Nanobody variants against a FeoA family protein

The site on this FeoA family protein from Desulfocurvibacter africanus posed a mixed chemical problem. Leucines from two helices and a strand formed a greasy patch, bordered by an arginine, a histidine and exposed backbone. A binder had to cover the hydrocarbon while giving those polar groups suitable partners. Nothing was measured here: all structures and all effects on binding were computed.

Target sequence: MTQAQPLTSFAAGSRVKVVNFDSCNHARCRLCALGLTPGVMLEIDSGGPGPLRIRVRGSSLVLGQGLASQVLASRVE

Starting nanobody (VHH): QVQLQESGGGLVQAGDSLRLSCAASGRDSDLFFLGWFRQAPGKEREFVAASVLENRYADSVKGRFTISRNNAKNTVYLQMNSLKPEDTAVYYCVALLFYRVNEPITEADIDYWGQGTQVTVSS

This is the structural model for those sequences.
């Protein structure tokens, strides 16, 4: 079983795969429209407290800490 | 589900200052970045400011307006100094879940809109 953890728990430079969302349907719909769906790979650009910067499919996004904590992911290899 | 309540609008004279407040409430309201758009009579809504990683401002208000946020109260403030008649508009508090780095924040990025508060600046 893969270890699904909040996106906020990964260090900068980590590559992770989205497993699921622990968030409301509105957030899921918005993120899905940007291609942030289960199975998608992303890289953590910044760590630490506060908003999280990520890279996915060549785009950089900033997620608020609360939203980022509701995205569950597993480390890739 | 997120409710945005603006306050602090009013009628002032050119050169005056005014401070707008917007309290966010409702389920998951603390997940959102907060900001302001405005709409002058007969014009489209335009971006004013956003409380994001590095606060963003429209060029027309840089140096005059300051955005700040109190996370404990889940409230964003817009301090508007040196007001001009051109600043006359309905000011909308806005909420967004995320934003793209190095790209403008547009209406398409906004998840929730407040009811708006009128700011009128007379000459």

Numbering runs sequentially along each chain, without an antibody scheme. At the start, the binder's CDR3 loop paired its backbone with the target strand at S60 and V62 and reached across to the helix carrying R30. CDR1 lay near target G64 and G66, and CDR2 beside target P51. Every replacement was in the binder, and each variant was built on and compared with the incumbent, the best design up to then.

Variant 1. F33->M + L97->Q + R100->V ranked better than the start and became the incumbent. In CDR3, Q97 gave up leucine's contacts with target A27 and R30, kept L67, and gained a backbone hydrogen bond with G64. V100 touched target L34 as well as L61, plausibly a better match for these leucines than a charged arginine. In CDR1, M33 held target P51 and G64 but lost V62 and L63. The gain could not be assigned to any one replacement.

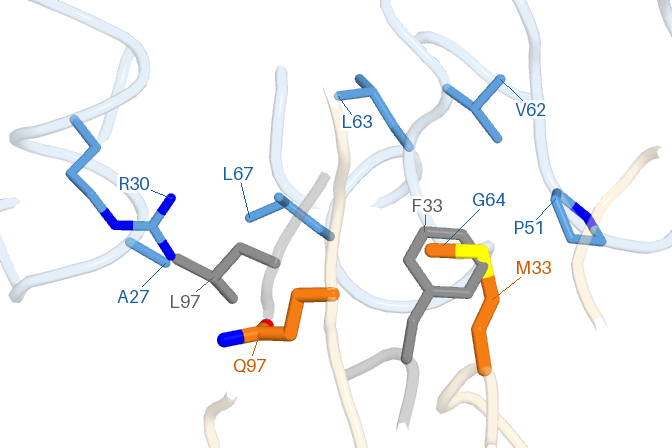
L97->Q and F33->M near target P51, V62, G64 and L67, with old side chains in gray, new ones in orange and target residues in blue. Dashes in these pictures mark polar contacts in a single prediction; only those that persist from model to model count as bonds in the text.

Variant 2. L31->Y + Q97->N + Y99->I left predicted affinity about level, and the incumbent stayed. Binder Y31 added backbone hydrogen bonds with target Q65 and G66 but no longer packed against Q65. N97 and I99 reproduced their predecessors' contacts, including the backbone bonds to target G64 and V62. The combination was tolerated, although opposing effects might have cancelled.

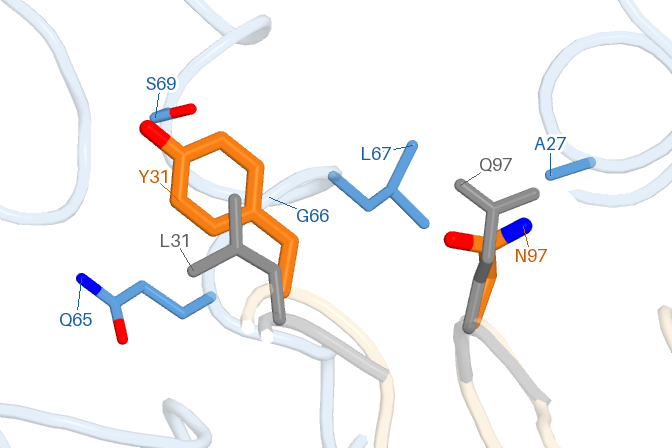
Q97->N and L31->Y beside target A27, Q65, G66 and L67.

Variant 3. L31->N + Y99->N + D111->T ranked worse and was dropped. Binder N31 gained backbone bonds with target Q65 and G66, while position 111 had no stable contact before or after. N99 kept its backbone bond with target V62 but stopped packing against it. A small polar amide is a poor cover for valine, so that loss may have contributed.

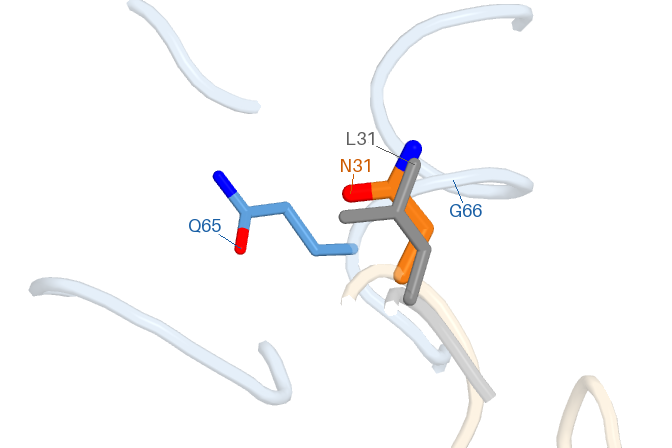
L31->N beside target Q65 and G66.

Variant 4. M33->F raised predicted affinity and was carried forward. The restored phenylalanine again spanned target P51, V62, L63 and G64, where methionine had reached only P51 and G64. A broad, rigid ring probably covered this stretch better than a flexible chain. This also suggested that the gain in variant 1 had come from Q97, V100 or both, in spite of M33.

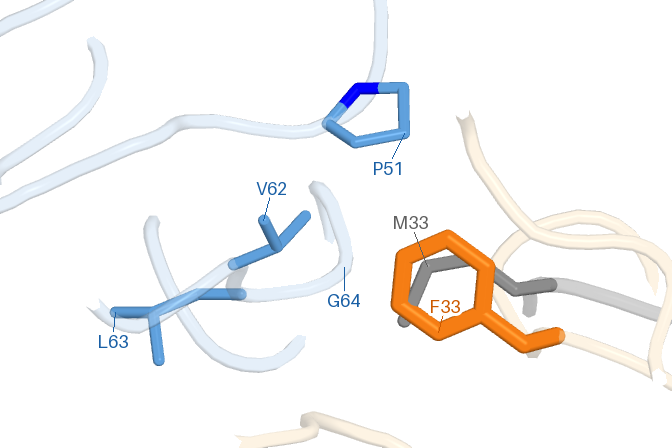
M33->F against target P51, V62, L63 and G64.

Variant 5. For L53->T + Y99->N + V100->P, the predicted effect was strongly negative, and the incumbent stood. No reliable bound arrangement emerged, so only the old contacts offered clues. Binder L53, in CDR2, had covered target P51 and V62, Y99 had also covered V62, and V100 had touched target L34. Smaller polar residues could have exposed V62, and proline could have distorted the paired CDR3 backbone.

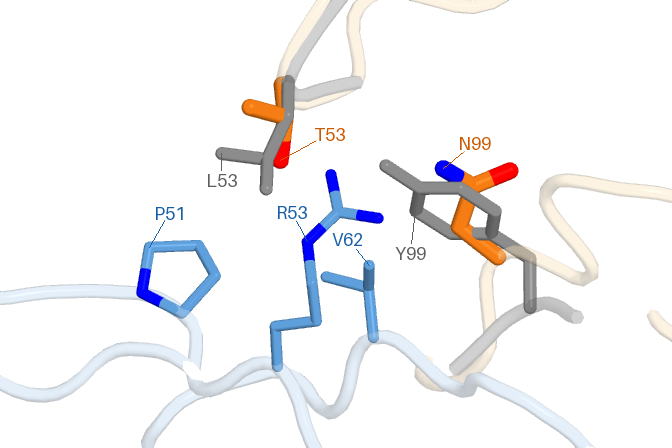
Y99->N and L53->T overlaid on the earlier design's pose, near target P51, R53 and V62.

Variant 6. Y99->F lowered predicted affinity and was not kept. Phenylalanine made the same backbone bond and packing contact with target V62 as tyrosine. The only chemical difference was the missing hydroxyl, and the contacts did not explain why it mattered.

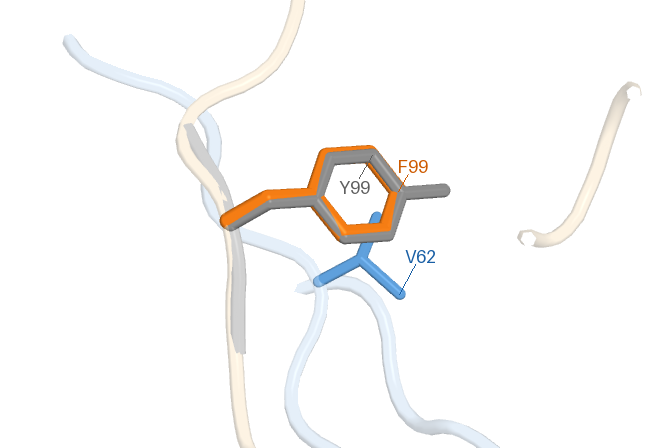
Y99->F beside target V62.

Variant 7. L31->R + Y99->F + D109->E ranked below the incumbent and was set aside. Binder R31 added a hydrogen bond to target Q65, and F99 preserved the contacts with V62. In CDR3, D109 had formed a salt bridge with target R30, whereas the longer glutamate only grazed it despite having the same charge. Since Y99->F was unfavorable alone, the cost of losing the bridge remained uncertain.

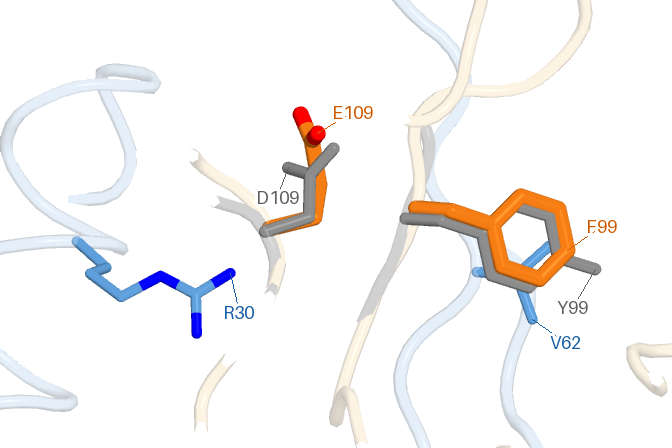
Y99->F and D109->E with target V62 and R30.

Variant 8. With L31->D + F98->V + D111->I, predicted affinity was higher, and all three joined the incumbent. Binder L31 had merely rested on target G66, but D31 hydrogen-bonded to the backbone of Q65, G66 and L67. These residues begin a helix, where unpaired NH groups typically welcome a carboxylate cap. V98 lost phenylalanine's contacts with target A27 and L61 but still met R30, L31, L34, L63 and L67. I111 traded a hydrogen bond to target H26 for packing on H26 and A27. The cap was an attractive explanation, though none of the three was tried alone.

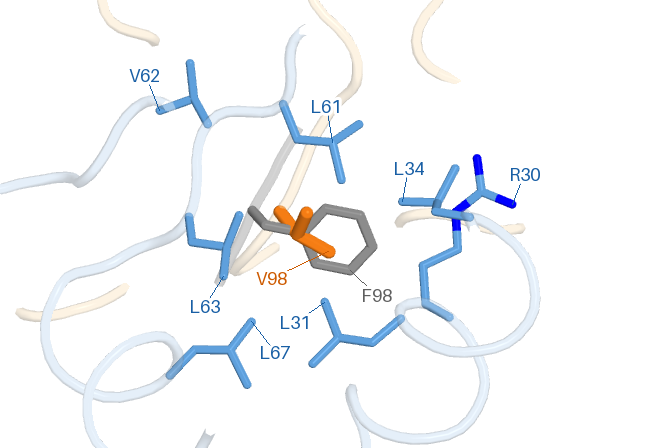
F98->V among target R30, L31, L34, L61, L63 and L67.

Variant 9. Q97->I + Y99->Q + V100->L ranked far worse and was discarded. The complex could not be modelled with confidence. The old residues had bonded to the backbone of target G64 and V62 and packed on L67, L34 and L61. Reshaping three side chains in so short a stretch may have unsettled CDR3, but the cause was unresolved.

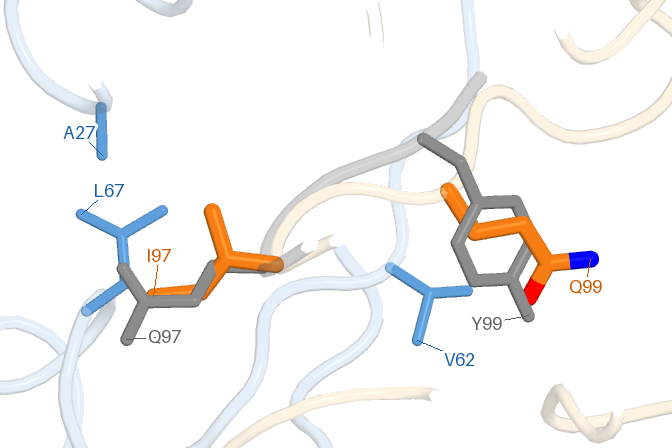
Q97->I and Y99->Q near target A27, V62 and L67.

Variant 10. D31->E + Q97->L + Y99->S gave much lower predicted affinity, leaving the incumbent in place. There was no dependable pose to inspect. Glutamate may have been too long for the cap at target Q65 to L67, and serine offered little to cover V62. Leucine at binder position 97 had been compatible with the starting complex, so it was not an obvious sole cause.

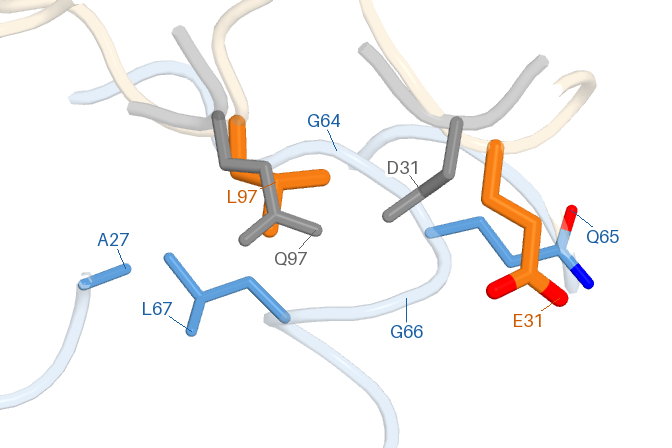
Q97->L and D31->E near target A27, G64, Q65, G66 and L67.

Variant 11. The predicted effect of V101->N + Y112->A was negative, and neither was retained. N101 kept the backbone bond with target S60, but its packing shifted from target R53 to V62. Binder position 112 had no lasting contact in either form. Farther away, binder D31 lost its bonds to target Q65 and L67, suggesting that changes in CDR3 could disturb the fit of CDR1.

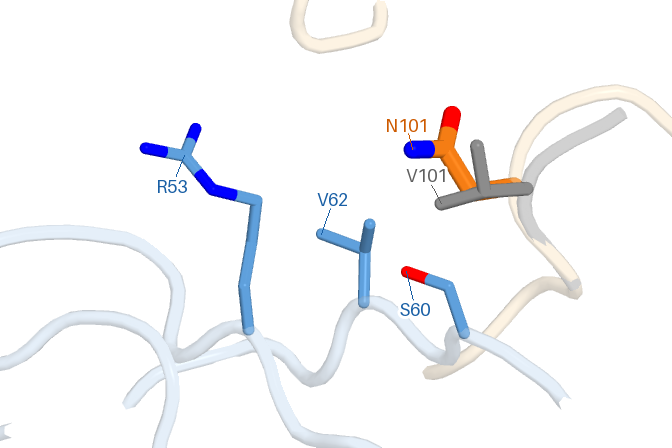
V101->N beside target R53, S60 and V62.

Variant 12. L53->F + A108->D + Y112->N ranked worse, so the incumbent remained. Binder L53 had packed on target P51 and V62, whereas F53 only brushed target R53, perhaps because the ring did not fit the same space. D108, like alanine, hardly reached target R30, and N112 found no steady partner. Binder D31 also lost its bond to target L67, and I111 its contact with A27.

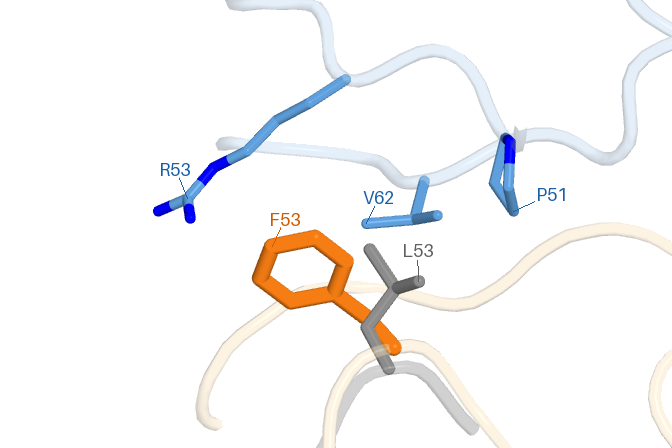
L53->F near target P51, R53 and V62.

Variant 13. D31->E + L53->F + I111->V sharply lowered predicted affinity and was rejected. Binder E31 only skimmed target G64 to G66 and made none of aspartate's hydrogen bonds, consistent with a cap that depended on length as well as charge. F53 had only slight contact with target V62, and the smaller V111 kept H26 but lost A27. Three parts of the interface thinned together, so their shares were unknown.

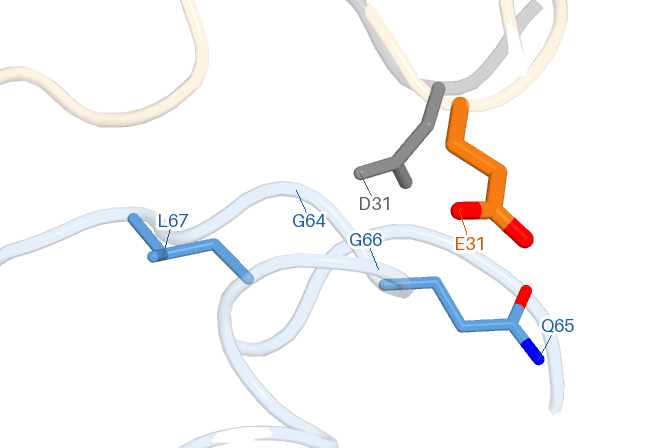
D31->E beside target G64, Q65, G66 and L67.

Variant 14. For Q97->M + D109->Q, the ranking was far worse, and the incumbent held. M97 kept the backbone bond with target G64 and packed on G66 as well as L67. The neutral Q109 lost the salt bridge to target R30, and binder D31 lost its bonds to Q65 and G66. Weakening both polar anchors at once plausibly accounted for the large drop.

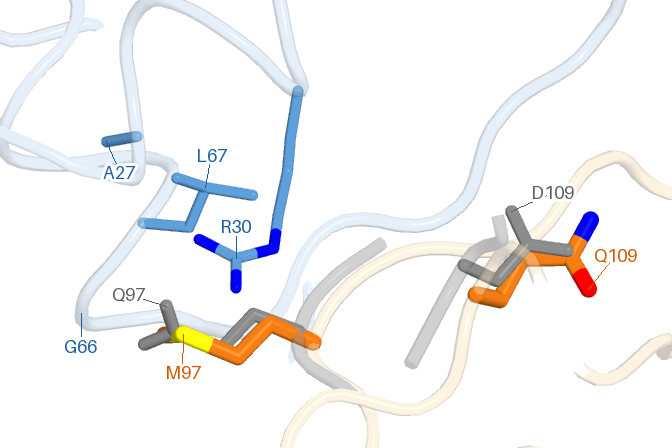
Q97->M and D109->Q with target A27, R30, G66 and L67.

Variant 15. Y99->P had a strongly negative predicted effect and was abandoned. No convincing complex was obtained. Tyrosine had paired its backbone with target V62, a bond that isoleucine, asparagine and phenylalanine had all been able to keep. Proline lacks a backbone NH and restricts the chain's angles, so it probably disrupted that pairing.

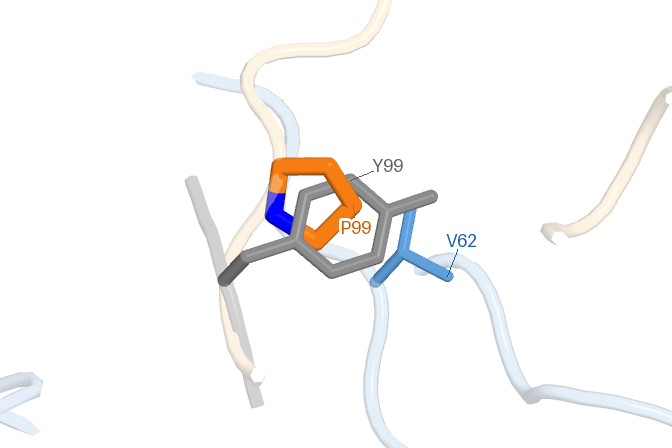
Y99->P beside target V62.

Variant 16. L53->Y + V98->R + A108->P ranked far below the incumbent and went no further. The binder's placement was uncertain. V98 had sat among target L31, L34, L63 and L67, beside R30, where an arginine would likely have buried a positive charge next to another. Tyrosine at binder position 53 may have shared phenylalanine's poor fit, while A108 had had little contact to lose.

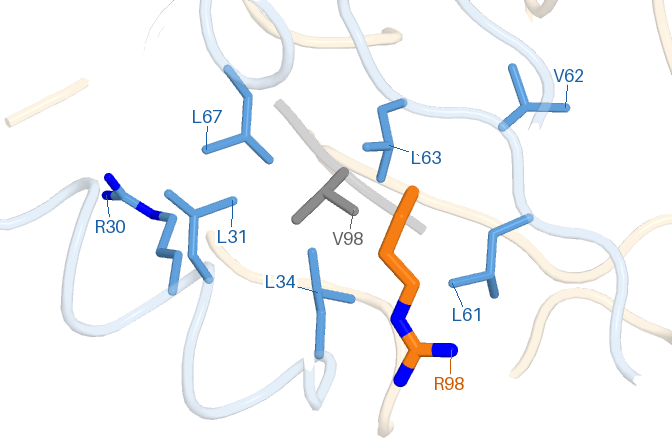
V98->R among target R30, L31, L34, L63 and L67.

Variant 17. Predicted affinity rose with V52->L + R56->K, which became the incumbent. Neither CDR2 position touched the target consistently, before or after, so the contacts did not explain the gain. An indirect effect on the loop carrying binder L53 was possible.

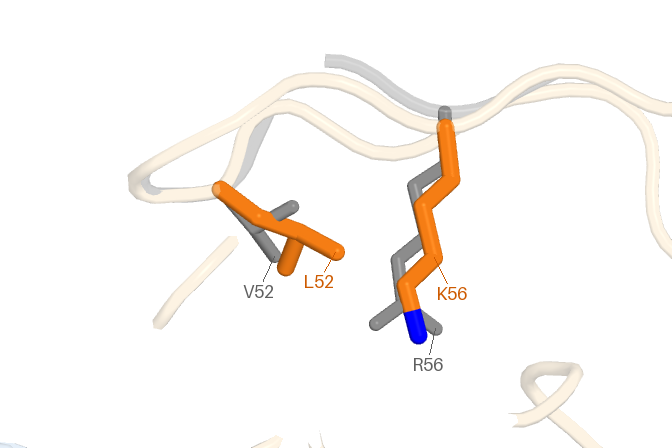
V52->L and R56->K, with no target residue close enough to be drawn.

Variant 18. F33->V + L53->M + Y99->N ranked far worse and was not adopted. It yielded no trustworthy pose. All three old side chains had packed on target V62, and F33 and L53 had also shared P51. Shrinking both aromatic residues probably removed much of that cover.

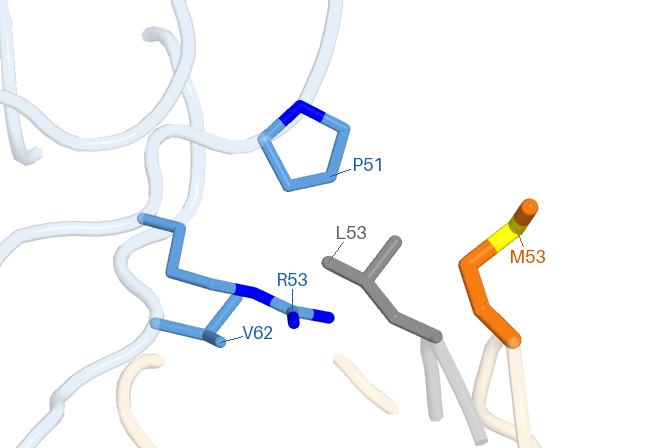
L53->M overlaid on the earlier design's pose, near target P51, R53 and V62.

The best design overall was variant 17, which ranked far better than the start and had a confidently predicted interface. It carried L31->D + V52->L + R56->K + L97->Q + F98->V + R100->V + D111->I.

Final sequence: QVQLQESGGGLVQAGDSLRLSCAASGRDSDDFFLGWFRQAPGKEREFVAASLLENKYADSVKGRFTISRNNAKNTVYLQMNSLKPEDTAVYYCVALQVYVVNEPITEADIIYWGQGTQVTVSS

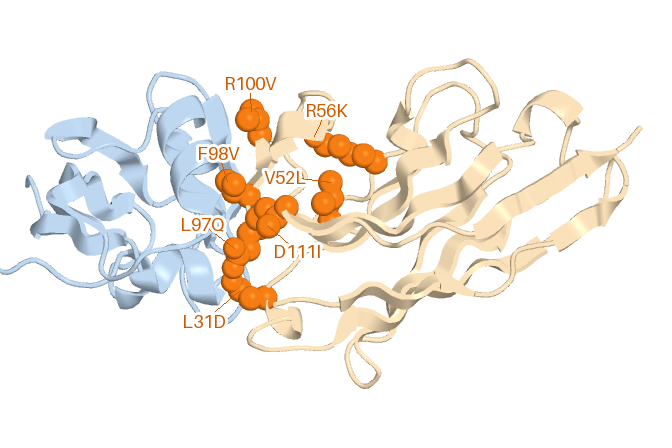
The whole final complex, with the target in pale blue, the binder in pale orange and side chains that differ from the start as orange spheres.

Against this target, the predictions favored a CDR3 whose backbone paired with target G64, V62 and S60 through binder Q97, Y99 and V101. They favored nonpolar side chains over the central leucines, with valine sufficient at binder positions 98 and 100, and I111 against target H26 and A27. Around target P51 and V62, the preferred cover was binder F33, L53 and Y99. Two short carboxylates completed the interface, binder D31 at the start of the target's Q65 helix and D109 opposite target R30. The preferences for phenylalanine at 33 and tyrosine at 99 were shown by single replacements, while the rest were inferred from combinations and contacts.

The predictions disfavored proline in the paired CDR3 segment, most clearly at binder position 99. With less certainty, they also disfavored small polar residues at 99, arginine at 98, aromatic rings at 53, lengthening either aspartate, and removing the charge at 109.